Side-chain swaps in a minibinder against a Streptomyces anti-sigma factor antagonist

An exposed beta sheet poses an awkward chemical problem: a binder must cover its nonpolar patches while compensating the polar groups that lose contact with water. This site on a Streptomyces anti-sigma factor antagonist mixes small, aromatic and charged side chains across its strands and adjoining loops.

Target sequence: MPLPQLNVYRHDRGTRALITLAGEIDLATAPQVSEALAACLSDGVRSIDVDLTAVTFCDASGLNAFLMTSRLATGAGRTLRLHHPSPTMARVIEITGCGFLLHPVRTGRARPRRIPVASGGAP

Starting 70-residue minibinder: NPDGPAPPGAPSVEAIRRFAENWRRTHPVSEEAIRRVRRVLDRATPDNADEAFHEVYHILNADLRRLEAQ

Computed backbone of the complex, before any changes:
Amino acid sequence: MPLPQLNVYRHDRGTRALITLAGEIDLATAPQVSEALAACLSDGVRSIDVDLTAVTFCDASGLNAFLMTSRLATGAGRTLRLHHPSPTMARVIEITGCGFLLHPVRTGRARPRRIPVASGGAP
Amino acid sequence: NPDGPAPPGAPSVEAIRRFAENWRRTHPVSEEAIRRVRRVLDRATPDNADEAFHEVYHILNADLRRLEAQ
Repeated sequence: MPLPQLNVYRHDRGTRALITLAGEIDLATAPQVSEALAACLSDGVRSIDVDLTAVTFCDASGLNAFLMTSRLATGAGRTLRLHHPSPTMARVIEITGCGFLLHPVRTGRARPRRIPVASGGAP
Repeated sequence: NPDGPAPPGAPSVEAIRRFAENWRRTHPVSEEAIRRVRRVLDRATPDNADEAFHEVYHILNADLRRLEAQ
């Protein structure tokens, strides 16, 4: 069993779960992510928001954990959204066609213009 | 602080600071919690960053739970 390289935190607010991840998400730690997200759905939360500010690395195993959870959430009428990815992670997510994980796709109206993470942090 | 490499997977001190800033933008935060987070960040180094992040999260989360209970 490899040593844990990821910390997972959960705070529920009504029917929303805030999941905070700190560390690296790879083949060794992605199951930890999947389990935490699945627990949110099993507990009946309607939305899961994942804070990635402290995530220092995420590979395909990590992206797959988010994609699989997103499929499960959608099938149950729930939502999963990722927030504050590193610039590198954000680019990988967008290039692979997974931008829906970062942006709401649905309200059925003209969506707001996307603001790049770097510009959103400027004073 | 070049005391040595951070443990694998530990956030940088700057990432911890950004996390606290993002938290303040999305949740109410008491002044006491802000001061306690500041003290943790003042002591944070690459060697203790994983522990520092845990402490920052705990302070902010406990503060938010207290405020929600009011």

All structures and outcomes here came from comparing computer predictions, and none was measured. The starting binder met the target mainly through helices 1 and 3. Each design made swaps in the incumbent, meaning the best binder so far, and was judged against it.

1. F53H+H54Y changed neighbors on helix 3. F53 had rested against target Y9, A22 and A54, while H54 touched and hydrogen-bonded to target Y9. Predicted binding deteriorated. No reliable pose emerged; a polar histidine may have suited that patch less well than phenylalanine, but either swap could have been responsible.

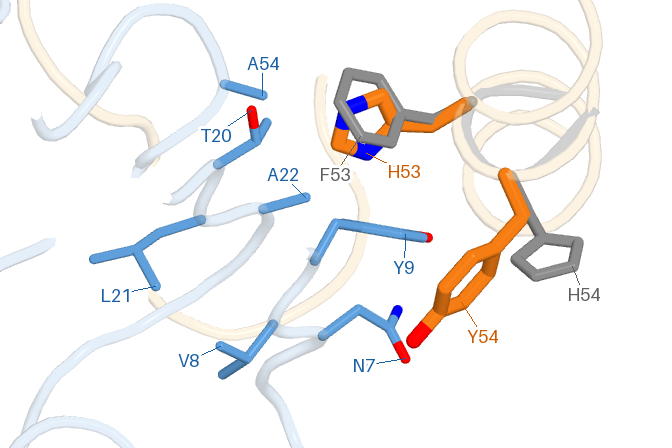
F53H+H54Y is overlaid on the earlier pose near target Y9, A22 and A54, with old side chains gray, new ones orange and target residues blue. Throughout, dashed lines are the polar contacts of just the one model drawn; the text follows the consensus of the predictions, so the two can differ.

2. Y57I replaced the helix 3 tyrosine that lay against target Y9 and T20. The swap was predicted to disfavor binding. The binder's placement became uncertain, perhaps because a short, branched side chain could not cover the same surface.

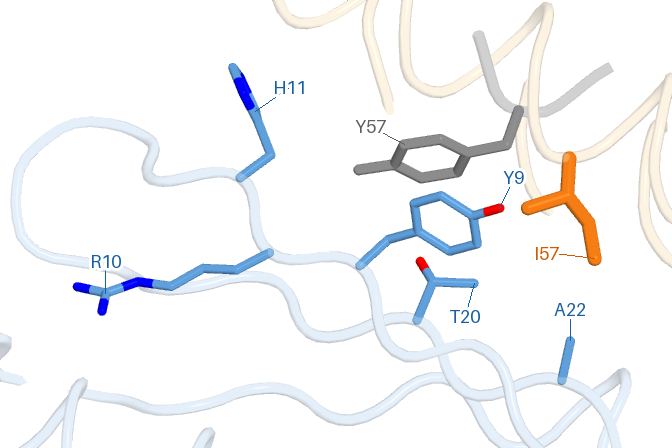
Y57I is shown beside target Y9, H11 and T20.

3. N61D put an acid in place of the helix 3 amide that hydrogen-bonded to target H11. The modelled grip was far tighter, and this design became the incumbent. D61 kept the bond, although binder D50 lost its own to target N7. A carboxylate probably made a stronger partner for the histidine, especially if that ring carried some positive charge.

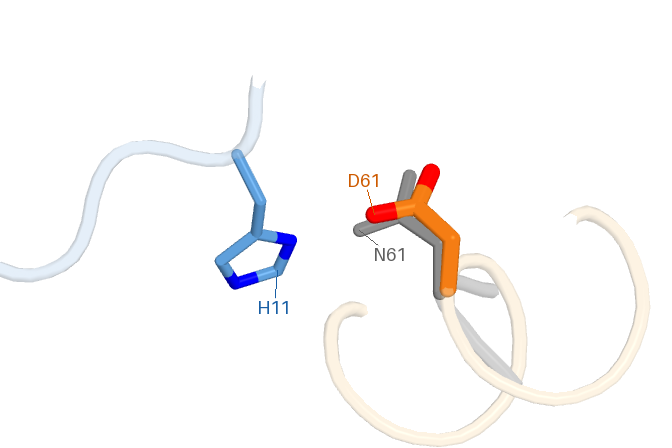
N61D is shown with target H11.

4. Y57F removed only the hydroxyl from the ring contacting target Y9 and T20. Predicted affinity trailed the incumbent's by a wide margin, with no dependable pose. The hydroxyl apparently mattered, though the contacts showed no hydrogen bond to explain why.

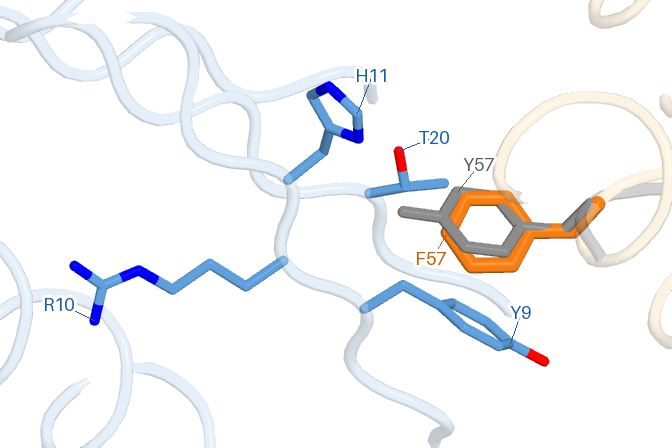
Y57F is overlaid on the earlier pose by target Y9 and T20.

5. W23F+F53M changed a helix 1 tryptophan with no steady target contact, along with the ring that now covered target Y9, T20, A22 and A54. Computed binding deteriorated sharply, and the complex was poorly defined. Flexible methionine may have been a weak substitute for a flat ring, or W23 may have supported the binder's fold.

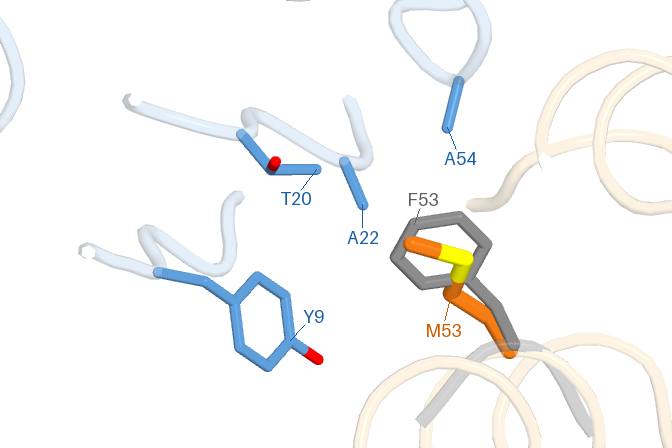
F53M is overlaid on the earlier pose among target Y9, T20, A22 and A54.

6. N22A+R65Y altered both contacting helices. N22 on helix 1 had hydrogen-bonded to target T53 and H84, while R65 on helix 3 bonded to the target's R10 backbone and leaned on its H11. The pair strongly disfavored binding in the prediction. The binder could not be placed reliably, plausibly because polar anchors were removed.

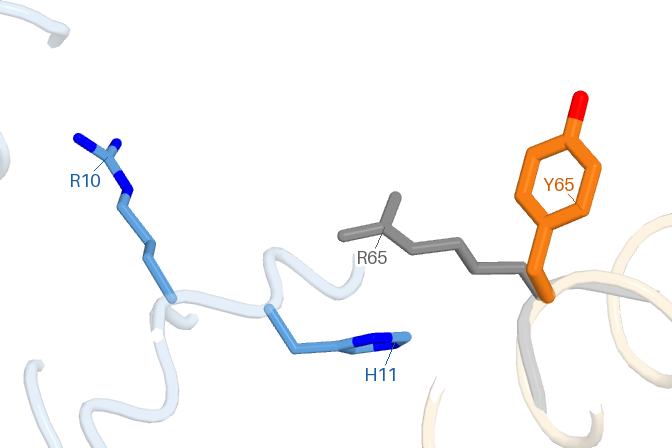
R65Y is overlaid on the earlier pose beside target R10 and H11.

7. F53I+E68K replaced the ring over target Y9, T20, A22 and A54, plus a helix 3 glutamate that hydrogen-bonded to target H11 and formed a salt bridge with target R13. The expected grip was much looser, with no convincing pose. Charge repulsion and lost aromatic packing were both reasonable suspects.

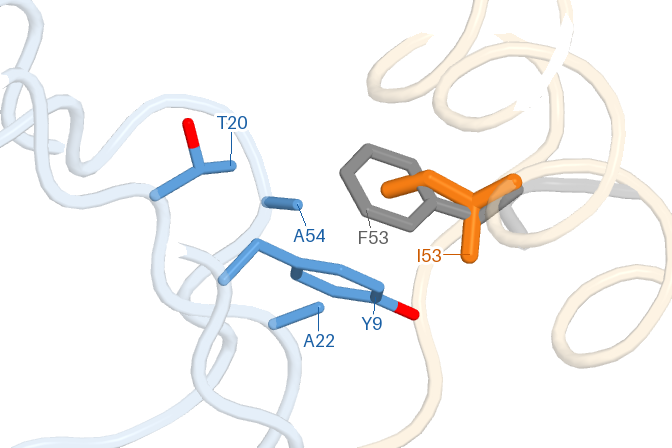
F53I is overlaid on the earlier pose near target Y9, T20, A22 and A54.

8. P7S+Y57F changed a loop proline without a lasting target contact and the tyrosine against target Y9 and T20. Computed affinity fell far short of the incumbent's, and the docking was uncertain. Y57F alone had fared similarly, so P7S evidently offered no rescue.

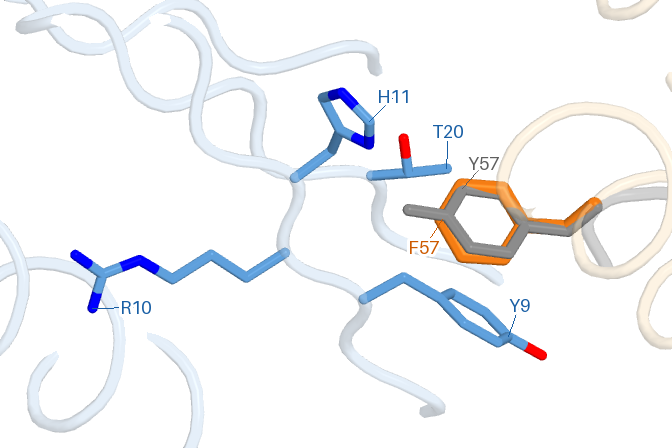
Y57F is overlaid on the earlier pose with target Y9, R10, H11 and T20.

9. N22T+L64N swapped the asparagine bonded to target T53 and H84, and a helix 3 leucine resting on target H11. Predicted binding worsened greatly, leaving no trustworthy pose. Threonine may have lacked the reach of the amide, while position 64 gave up its nonpolar surface; the effects could not be separated.

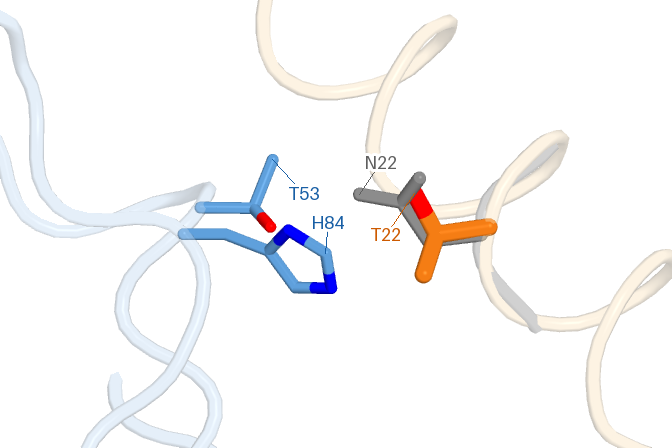
N22T is overlaid on the earlier pose near target T53 and H84.

10. A10R+F53D changed a loop alanine that grazed target T56 and the phenylalanine on target Y9, T20, A22 and A54. Together they were computed to disfavor binding heavily. The binder adopted a different pose, in which D53 formed a salt bridge with target R91 and binder R10 made no steady contact. The cost of burying a charge on the original patch may have driven the move.

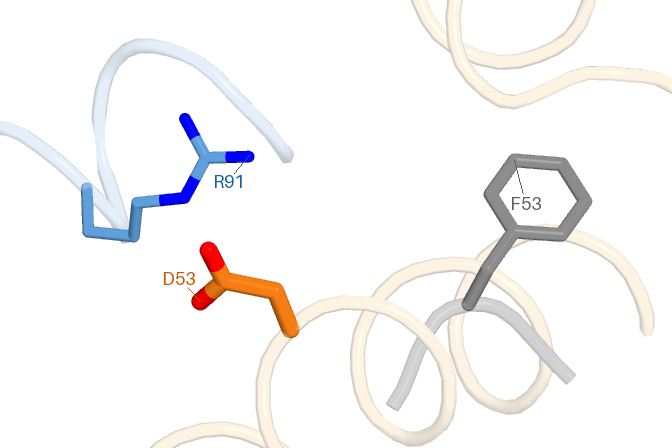
F53D is shown with target R91, with the old binder laid onto the new pose.

11. H27N+H54I replaced a loop histidine hydrogen-bonded to target R13 and the helix 3 histidine bonded to target Y9. The modelled hold was far weaker, and no clear arrangement emerged. Isoleucine's side chain cannot hydrogen-bond, which may have contributed, but H27N could also have hurt.

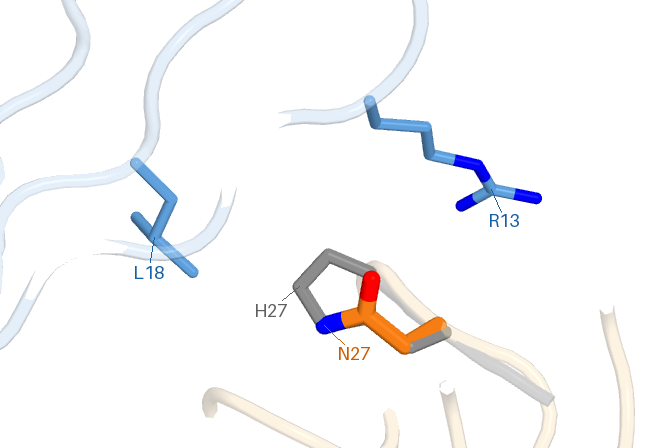
H27N is overlaid on the earlier pose by target R13 and L18.

12. G9K+R65E changed a loop glycine whose backbone bonded to target T56, and the arginine that engaged the target's R10 backbone and H11. Predicted affinity lagged far behind the incumbent's. K9 only brushed target E24, E65 hardly reached target H11, and binder H27 lost its bond to target R13. The loop may have needed glycine's flexibility, and glutamate could not replace arginine as a hydrogen-bond donor.

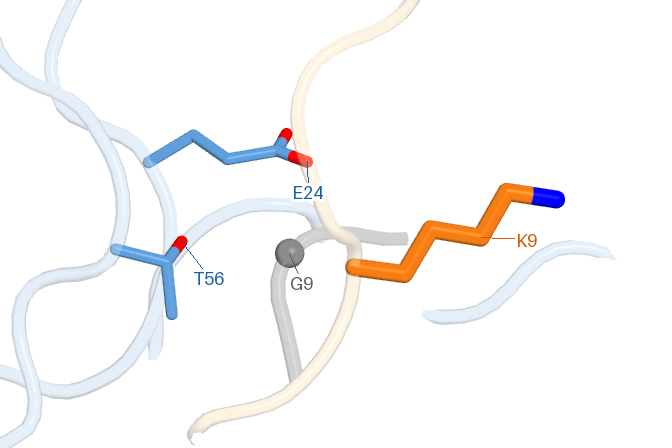
G9K is shown near target E24 and T56.

13. A10T+Y57L altered the alanine skimming target T56 and the tyrosine on target Y9 and T20. Modelled binding deteriorated severely, without a credible pose. The result fitted a preference for tyrosine at position 57, although A10T was never tested alone.

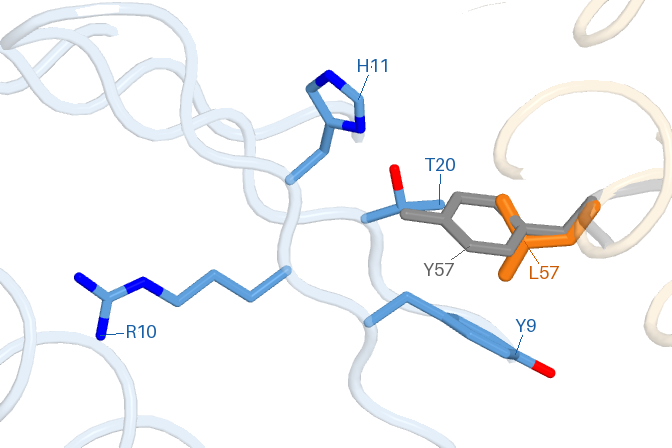
Y57L is overlaid on the earlier pose beside target Y9 and T20.

14. T26E+D47G changed a helix 1 threonine in glancing contact with target R13 and a loop aspartate with no regular target partner. The pair favored predicted binding and joined N61D in the incumbent. E26 hydrogen-bonded to target H84, while G47 made no steady contact. The new bond was a plausible cause, though an effect of glycine on the loop could not be excluded.

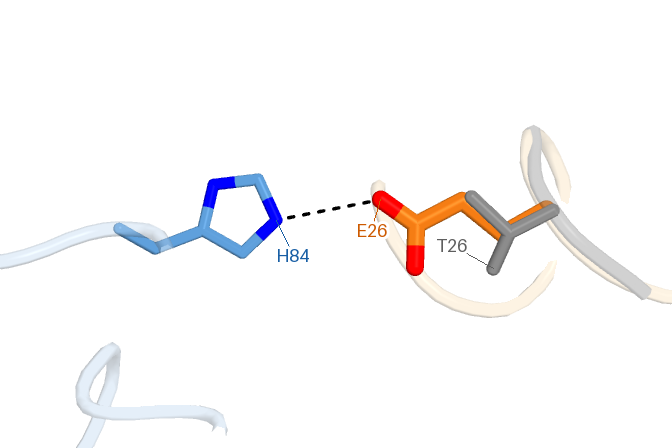
T26E is shown with target H84.

15. R18T+D50M replaced a helix 1 arginine lying against target T53 and a helix 3 aspartate that scarcely met target Q5. The binder was predicted to grip more tightly, so both swaps were carried forward. T18 kept the contact with target T53, and M50 settled against target A22. Methionine may have extended the nonpolar patch beside binder F53, but neither swap was isolated.

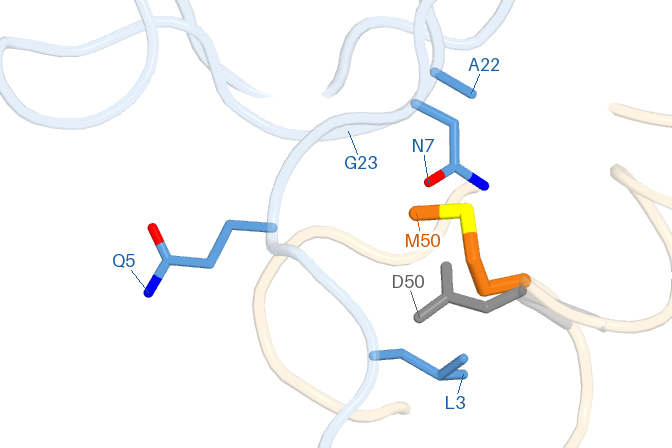
D50M is shown near target Q5, N7 and A22.

16. A15R enlarged a helix 1 alanine that lightly touched target T53. Expected affinity trailed far behind that of the incumbent, which stayed in place. No reliable pose was found, suggesting that a long, charged side chain did not fit so close to the target's loop.

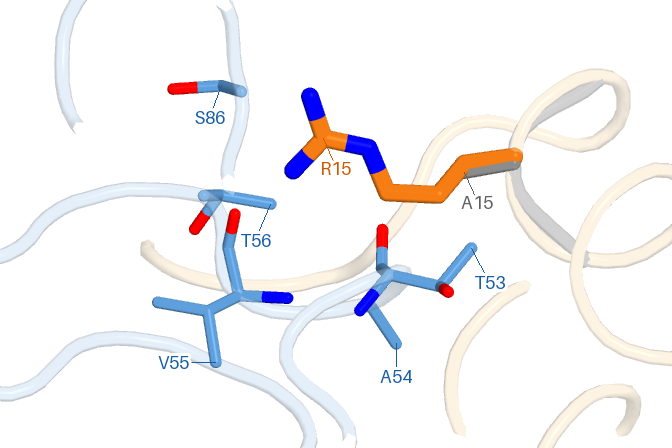
A15R is overlaid on the earlier pose near target T53, A54 and T56.

The best design overall carried R18T+T26E+D47G+D50M+N61D. It had a confidently modelled interface and was predicted to bind far better than the start.

Final sequence: NPDGPAPPGAPSVEAIRTFAENWRREHPVSEEAIRRVRRVLDRATPGNAMEAFHEVYHILDADLRRLEAQ

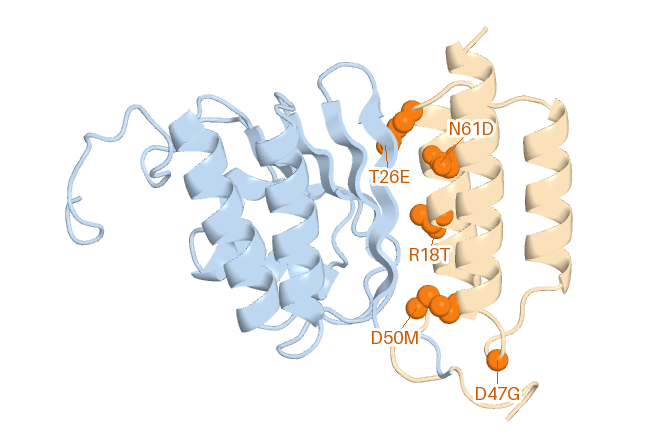
The final complex is shown with the target pale blue, the binder pale orange and side chains that differ from the start as orange spheres.

The predictions favored an aromatic center on the binder: F53 over target Y9, T20, A22 and A54, and Y57, with its hydroxyl, against target Y9 and T20. Binder F19, which was never varied, covered target T20, D51 and T53, and M50 added nonpolar contact at target A22.

Around that center, they favored acids facing the target's histidines and R13. The clearest case was binder D61 at target H11. Paired swaps also supported E68 at target R13 and E26 at target H84, despite the nearby like charge of target D51. The best design retained hydrogen bonds from its G9 backbone, H27, H54 and R65, along with packing from N22 and L64, though these too were only tested in pairs.

The predictions argued against replacing binder Y57, even with phenylalanine, and against putting a bulky arginine at position 15. With less certainty about the individual swaps, they also disfavored giving up F53 or reversing the charge at binder positions 65 and 68.